# A nanobody against an Id-2-related protein, side chain by side chain

A glutamate stands on a helix near the C-terminal end of the target, DNA-binding protein inhibitor Id-2-related protein. Its carboxylate can accept hydrogen bonds from several directions, but it is costly to strip of water unless a partner supplies them. Threonines and an isoleucine follow along the same helix, offering a less polar surface.

The target sequence is: MSYTPELVAELEVLRQFNLENLQEGLKVHHDASPATIAAFARLHAKGLITQADGGYLTSLGRDAAEQTQTLLTILGEAATA

The binder is a nanobody (VHH), and its starting sequence is: QVQLVESGGGLVQAGGSLRLSCAASGFSIRGLHVAWFRRAPGKEREFVAAISASGRYTFYTDSVKGRFTISRDHAKNTVSLQMNSLRPEDTAVYYCATRSTKDNKDYWGQGTRVTVSA

This is the structural model for those sequences.
């Protein structure tokens, strides 16, 4: 496997951020899966979000989220047909 | 109703130009990336170009690079695909698509037809 479940969970979190309103942010719910909760904490540790349970995208986090959201559409729909 | 709507397709001679536009009905594409795909007769749908939410990142399949330009219009909340130096092999139905972060669903338009005659 060229990627880990942890990496996939982090990409899934980045996919969810609202890029029209950067002040909206996200917050992980306490009843979310442990994998999701941990993915938020790792993104915070890597400097992509402002709080361990979510908050706002940093400048690096915004760049990563924009690229992730675009890439997943390119790969997802290009693979169907 | 929530949908994407393409416009600007038509019949054009080889070497000509067309400008396609993608707009949302019932939601906003501000803060969403937009991708263009095309389907030629008898072929599978293929990626053409994409633009990120801010417009900072653009992507093109190799066969259109240098001829097609994707852009966003902040005032109109539209994404455009400027297609120059058109070739017969560009003949296809062109679709715009995005994925909403609100409901995590893919949204596609109905398509606009582009025919490039020799």
């Amino acid at each position: 496997m060229s990627y880990t479940p942890e990496l996939v969970a982090e990409l899934e979190v980045l996919r969810q951020f609202n890029l029209e309103n950067l002040q909206e942010g996200l917050k992980v719910h306490h009843d979310a899966s442990p994998a999701t909760i941990a993915a938020f904490a790792r993104l915070h540790a890597k400097g992509l979000i402002t709080q361990a349970d979510g908050g706002y995208l940093t400048s690096l986090g915004r760049d990563a989220a924009e690229q992730t959201q675009t890439l997943l559409t390119i790969l997802g729909e290009a693979a169907t047909a | 109703q929530v949908q994407l709507v393409e416009s600007g397709g038509g019949l054009v001679q080889a070497g000509g130009s067309l400008r396609l536009s993608c707009a949302a009905s019932g939601f906003s594409i501000r803060g969403l990336h937009v991708a263009w795909f095309r389907r030629a007769p008898g072929k599978e749908r293929e990626f053409v170009a994409a633009i990120s939410a801010s417009g900072r990142y653009t992507f093109y399949t190799d066969s259109v690079k240098g001829r097609f330009t994707i852009s966003r219009d902040h005032a109109k909340n539209t994404v455009s695909l400027q297609m120059n130096s058109l070739r017969p092999e560009d003949t296809a139905v062109y679709y715009c698509a995005t994925r909403s972060t609100k409901d995590n669903k893919d949204y596609w338009g109905q398509g606009t037809r582009v025919t490039v005659s020799a």

Numbering runs sequentially along each chain and follows no antibody scheme. All structures and binding outcomes here come from computation, not measurement. Each trial makes one or more replacements in the running best, which at first is the starting design.

## The target's E20 loop and the helix end near T73

Trial 1 changes R to K at position 30, in the binder's CDR1. Compared with the running best, this produces about equivalent predicted binding. K30 rests against target E20, a reasonable neighbour for a positive side chain. The starting design cannot be placed reliably on the target, so there are no earlier contacts to compare. R30 stays.

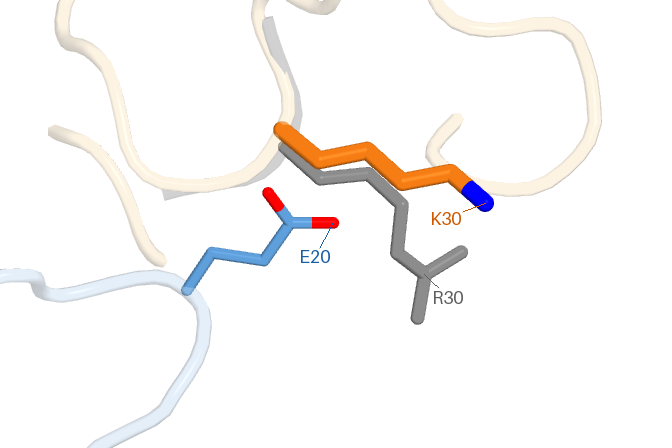
R to K at binder position 30 is shown near target E20, with the old side chain in gray, the new one in orange and the target residue in blue. Each close-up shows one of several predicted models, with close polar atoms joined by dashes; the discussion ignores those that don't recur across predictions.

Trial 2 examines D to M at position 106, in CDR3, and the result is a predicted gain over the running best. Where the placement was uncertain, M106 now lies against target T73, G76 and E77, as the helix gives way to a loop. A flexible, nonpolar side chain can spread over such a surface, and removing a negative charge near E77 may also help. M106 is carried forward.

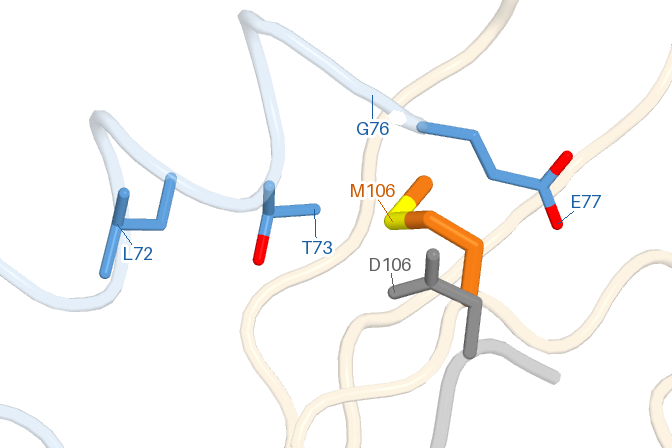
D to M at binder position 106 is shown with target L72, T73, G76 and E77.

Trial 3 changes R to Y at position 99, also in CDR3. Relative to the running best, it seems to disfavor complex formation in the model. Binder R99 hydrogen-bonds to the backbone of target L72 and G76 and leans on L72 and T73, whereas the tyrosine variant has no dependable pose. The end of a helix exposes carbonyl oxygens, which arginine's long reach and multiple donors probably serve better than tyrosine can. R99 stays.

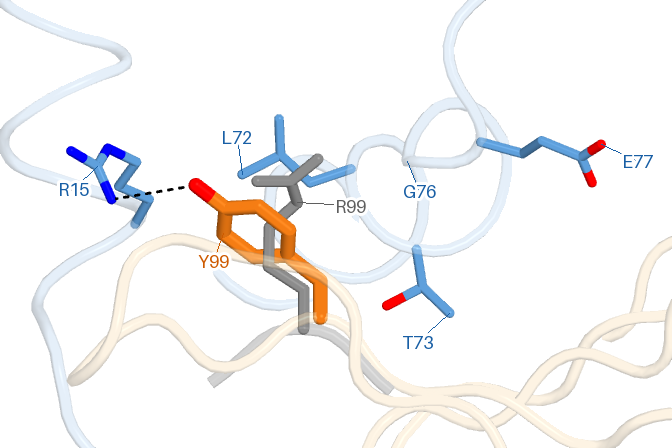
R to Y at binder position 99 is shown with target R15, L72, T73, G76 and E77.

## The helix face at target T70 and its flanks

Trial 4 combines H to S at position 33, in CDR1, with T to Y at position 98, in CDR3. The predicted binding verdict: improved. Binder H33 lies against target E66, Q69 and T70, hydrogen-bonding to Q69 and T70. The smaller S33 bonds to the side chain and backbone of T70 and sits against T70 and T73. Binder T98 only grazes T73, and Y98 has no persistent contact with the target.

Elsewhere, binder S28 and R30 engage target E20 and binder A53 meets target L19, while binder R99 loses its packing against T73. A smaller residue at 33 may let the loops settle differently, but the trial cannot divide the credit between the replacements. Both are carried forward.

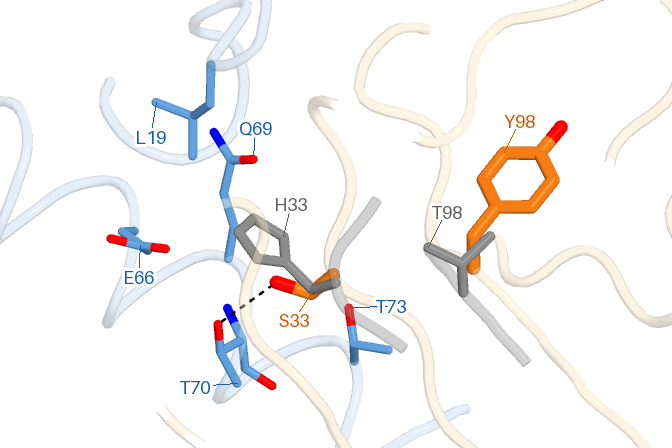
H to S at binder position 33 and T to Y at position 98 are shown with target L19, E66, Q69, T70 and T73.

Trial 5 changes G to S at position 31, in CDR1, which is predicted to lower affinity for the target. Binder G31 brushes target L19, E20 and Q69, while S31 packs against E20. The firmer contact does not explain the loss. One possibility is that the loop needs glycine's small size or backbone freedom. G31 stays.

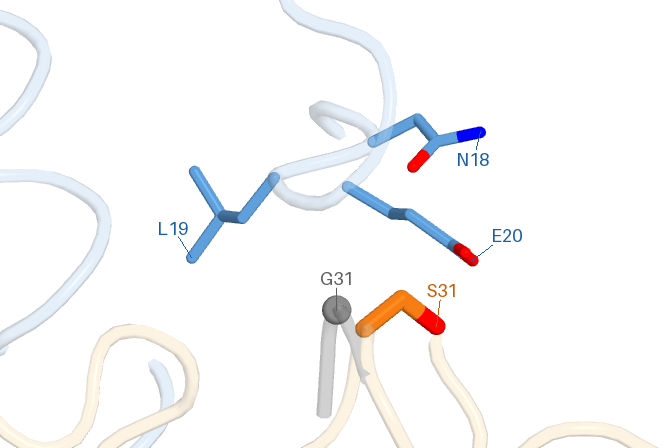
G to S at binder position 31 is shown with target N18, L19 and E20.

Trial 6 pairs A to W at position 53, in CDR2, with M to H at position 106. Compared with the running best, the pair produces far looser predicted binding. Binder A53 touches target L19 and bonds through its backbone to target E66. W53 lies against both and still bonds to E66, but the backbone bond is gone. Binder H106 keeps methionine's contacts with target T73 and G76, adds a bond to the T73 backbone and loses E77.

Either ring could fit less comfortably than the side chain it replaces, and the loss cannot be assigned to one alone. Neither is kept.

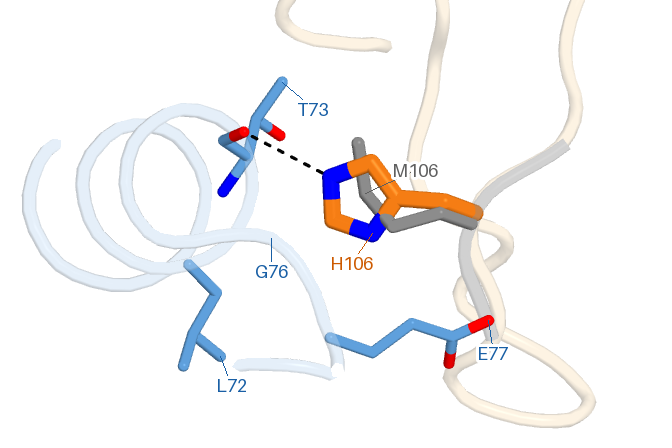
M to H at binder position 106 is shown with target L72, T73, G76 and E77.

Trial 7 examines S to A at position 33, and computed binding shows a gain over the running best. Alanine gives up serine's hydrogen bonds to target T70 but remains nestled against T70 and T73. A buried hydroxyl must repay the cost of leaving water, and here it may not, while a methyl group suits the methyl groups of the threonines. A33 is carried forward.

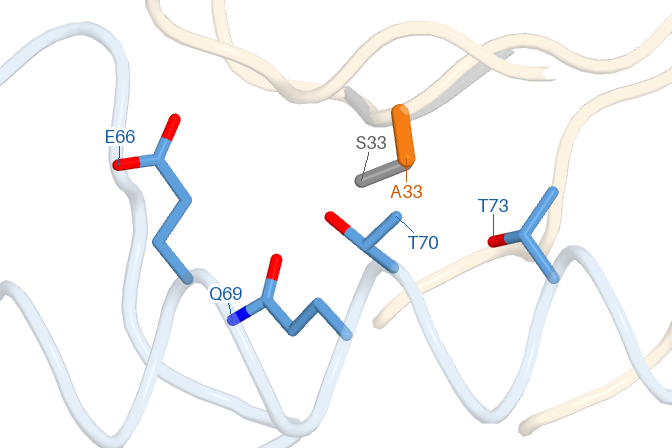
S to A at binder position 33 is shown with target E66, Q69, T70 and T73.

## The target's glutamates E20 and E66

Trial 8 changes R to F at position 30 and S to G at position 52, in CDR2. Relative to the running best, these seem to disfavor the modelled complex. F30 still rests on target E20 but cannot form arginine's salt bridge with it. Binder S52 hydrogen-bonds to target E66 and fits against E66 and T70, whereas G52 scarcely reaches either, although binder A53 gains packing against E66. Each replacement removes a polar partner from a carboxylate, so either could be responsible. R30 and S52 stay.

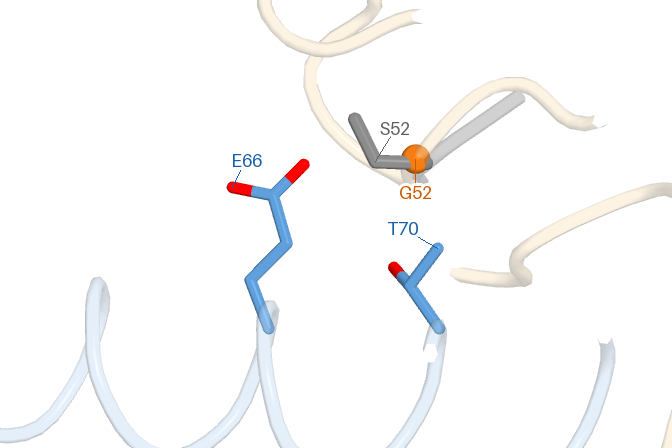
S to G at binder position 52 is shown with target E66 and T70.

Trial 9 changes S to K at position 54, in CDR2. The predicted binding verdict: worsened. Binder S54 bonds to target E66 through both backbone and hydroxyl. K54 keeps the backbone bond and lies along E66, but it reaches to the backbone of target L19 and forms no salt bridge. A short, well-placed donor appears to be worth more here than a nearby opposite charge. S54 stays.

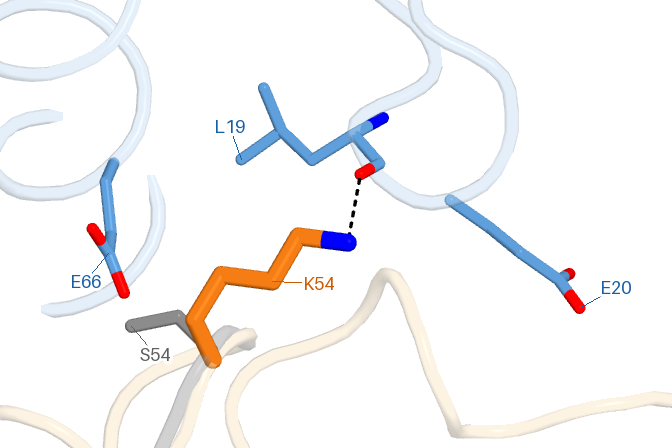
S to K at binder position 54 is shown with target L19, E20 and E66.

## CDR3, from target R15 to the target's tail

Trial 10 changes N to W at position 104, which by computation should lower affinity sharply. Binder N104 rests on target R15. W104 spreads across target E12, R15 and L72 and hydrogen-bonds to E12. Other contacts shift too: the backbones of binder G31 and A33 bond to target Q69, A33 trades packing on T73 for Q69, and binder T101 leaves target Q16. The bulky ring may gain its contacts by pushing the rest of the interface out of position. N104 stays.

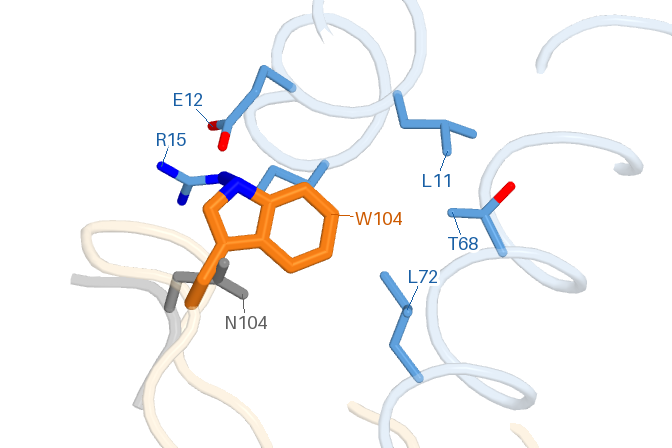
N to W at binder position 104 is shown with target L11, E12, R15, T68 and L72.

Trial 11 combines R to N at position 30 with M to N at position 106. Compared with the running best, they produce looser predicted binding. N30 remains against target E20 without the salt bridge. N106 bonds to the backbone of target T73, G76 and A79 and exchanges packing on E77 for A78. Binder Y107 and W108 also meet the target's tail, while binder R99 regains T73 but loses its bond to G76. The lost arginine interactions may outweigh these additions, though neither replacement is isolated. Neither is kept.

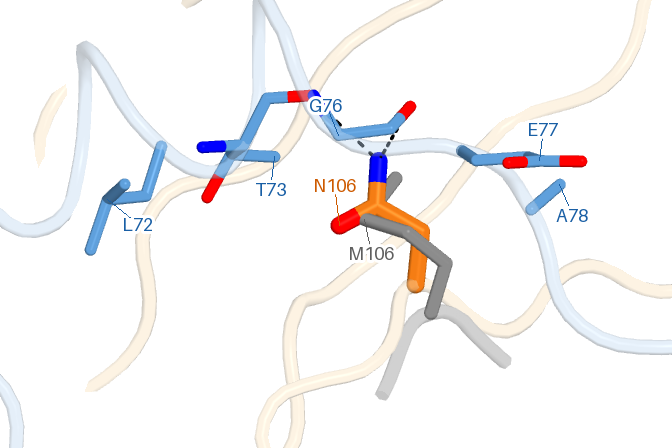
M to N at binder position 106 is shown with target L72, T73, G76, E77 and A78.

Trial 12 examines M to Q at position 106, and the predicted result is approximate parity with the running best. Q106 keeps the packing against target T73 and E77, loses that against G76 and adds a bond to the T73 backbone. Glutamine is uncharged and close to methionine in length, which suggests that those traits matter more than being strictly nonpolar. M106 stays.

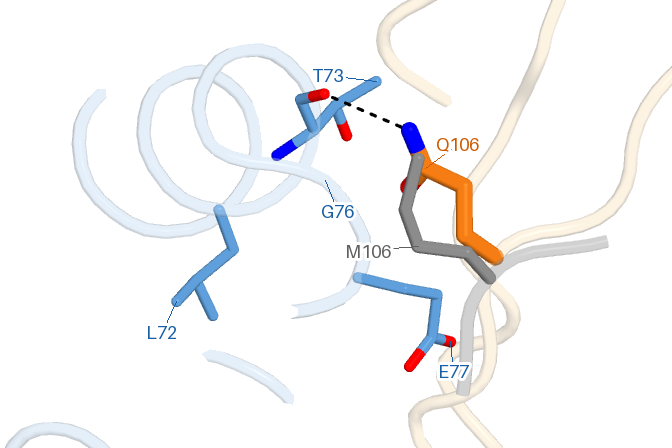
M to Q at binder position 106 is shown with target L72, T73, G76 and E77.

Trial 13 changes M to R at position 106, and is predicted to disfavor complex formation relative to the running best. Methionine's packing gives way to hydrogen bonds with the target backbone from T73 through G76 and at A79. Binder F37, Y57 and R99 gain contact with target I74, Q67 and T73 respectively, but binder A33 leaves T73 and R99 loses its bond to G76. The new arginine may compete with R99 for the same helix end. M106 stays.

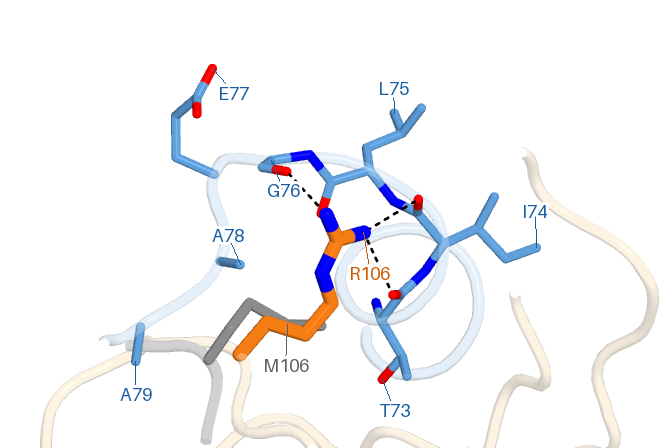
M to R at binder position 106 is shown with target residues T73 through A79.

## CDR1 beside target L19 and E20

Trial 14 changes G to I at position 31. The predicted binding verdict: greatly worsened. Glycine's light contacts with target L19, E20 and Q69 dwindle to a glancing touch on E20. Isoleucine thus adds bulk without useful packing, and its branching near the backbone may hinder the shape that CDR1 needs. G31 stays.

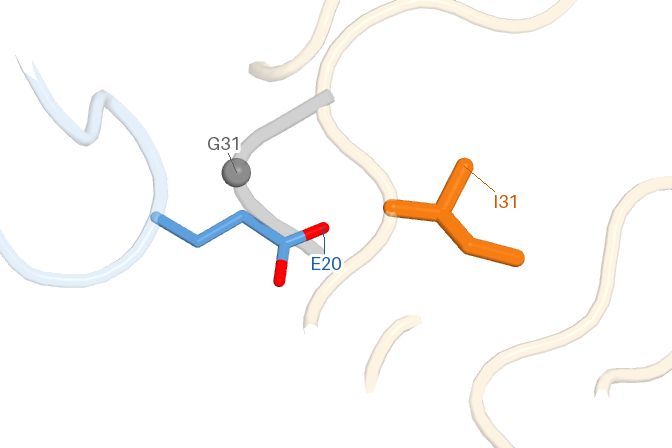
G to I at binder position 31 is shown near target E20, with the old binder superimposed on the new pose.

Trial 15 pairs G to K at position 31 with F to N at position 59, in CDR2. Together they are expected to lower affinity greatly. K31 lies against target N18 and E20 without forming a salt bridge. Binder F59 covers target T70 and I74, whereas N59 reaches only I74, and binder Y57 picks up target Q67. Losing the glycine and losing aromatic cover over the helix are both plausible costs, which this trial cannot separate. Neither replacement is kept.

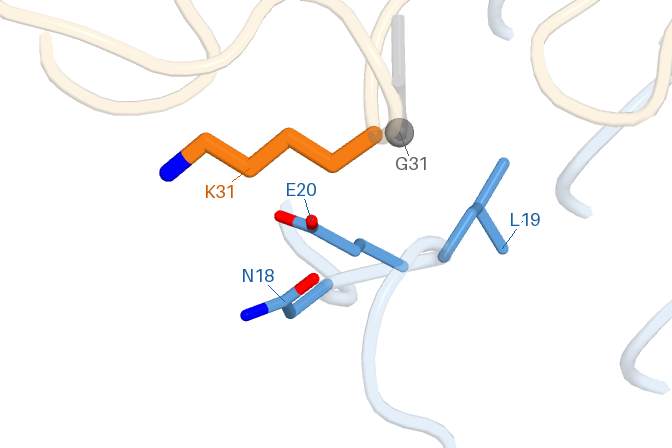
G to K at binder position 31 is shown with target N18, L19 and E20.

Trial 16 repeats G to S at position 31, now with A33 in the binder. Compared with the running best, it produces looser predicted binding. S31 presses against target L19 and E20, which glycine only skims. Serine therefore loses with either S33 or A33 nearby, supporting the inference that this position favors having no side chain. G31 stays.

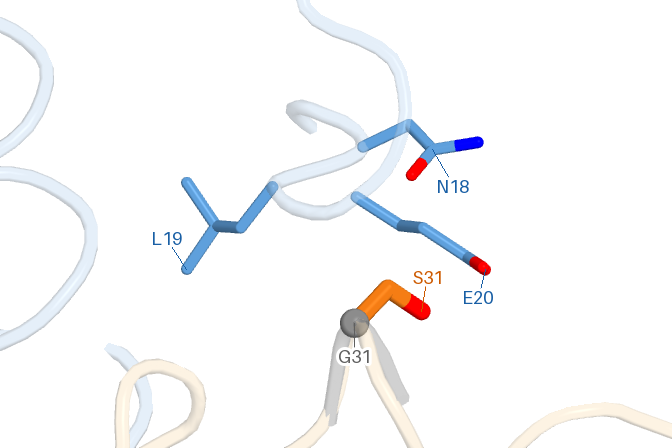
G to S at position 31, in the binder carrying A33, is shown with target N18, L19 and E20.

## The interface as a whole

The overall best design carries H to A at position 33, T to Y at position 98 and D to M at position 106. Its predicted binding is far better than that of the starting design, and its interface is modelled with moderate confidence.

Its sequence is: QVQLVESGGGLVQAGGSLRLSCAASGFSIRGLAVAWFRRAPGKEREFVAAISASGRYTFYTDSVKGRFTISRDHAKNTVSLQMNSLRPEDTAVYYCAYRSTKDNKMYWGQGTRVTVSA

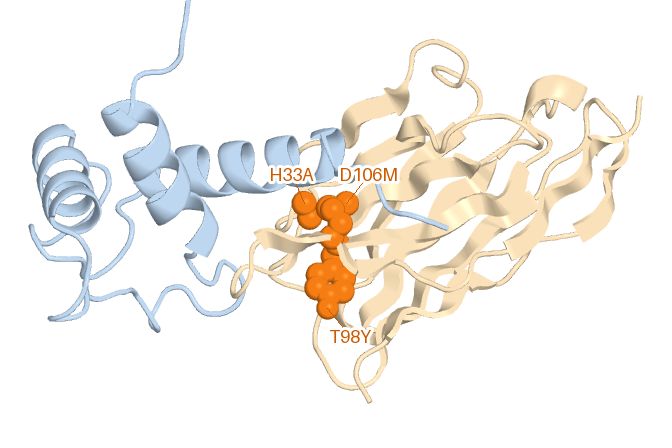
The whole final complex is shown with the target in pale blue, the binder in pale orange and the side chains that differ from the start as orange spheres.

The predictions favor a binder that surrounds the helix glutamate, target E66, with small CDR2 residues: hydroxyls from S52 and S54, and backbone donors from A53 and S54. They favor alanine at binder position 33 against target T70 and T73, with binder F59 covering T70 and I74. At the helix end, they favor arginine at binder position 99 to meet the exposed backbone, and a long, flexible, uncharged side chain at 106, where methionine and glutamine fare about equally.

A positive residue at binder position 30 appears to suit target E20, although that charge is only removed alongside other replacements. Several modelled contacts go untested: binder S28 with target E20, F47 and A50 with target I74, R56 with target D63, Y57 with target E66, and T101 with target R15 and Q16. The separate contribution of binder Y98 is unknown.

The predictions argue against replacing glycine at binder position 31, against lysine at 54, tyrosine at 99 or tryptophan at 104, and against aspartate or arginine at 106. On this target they favor side chains that fit the available space and preserve their neighbours' interactions, even when a larger residue would touch more of the surface.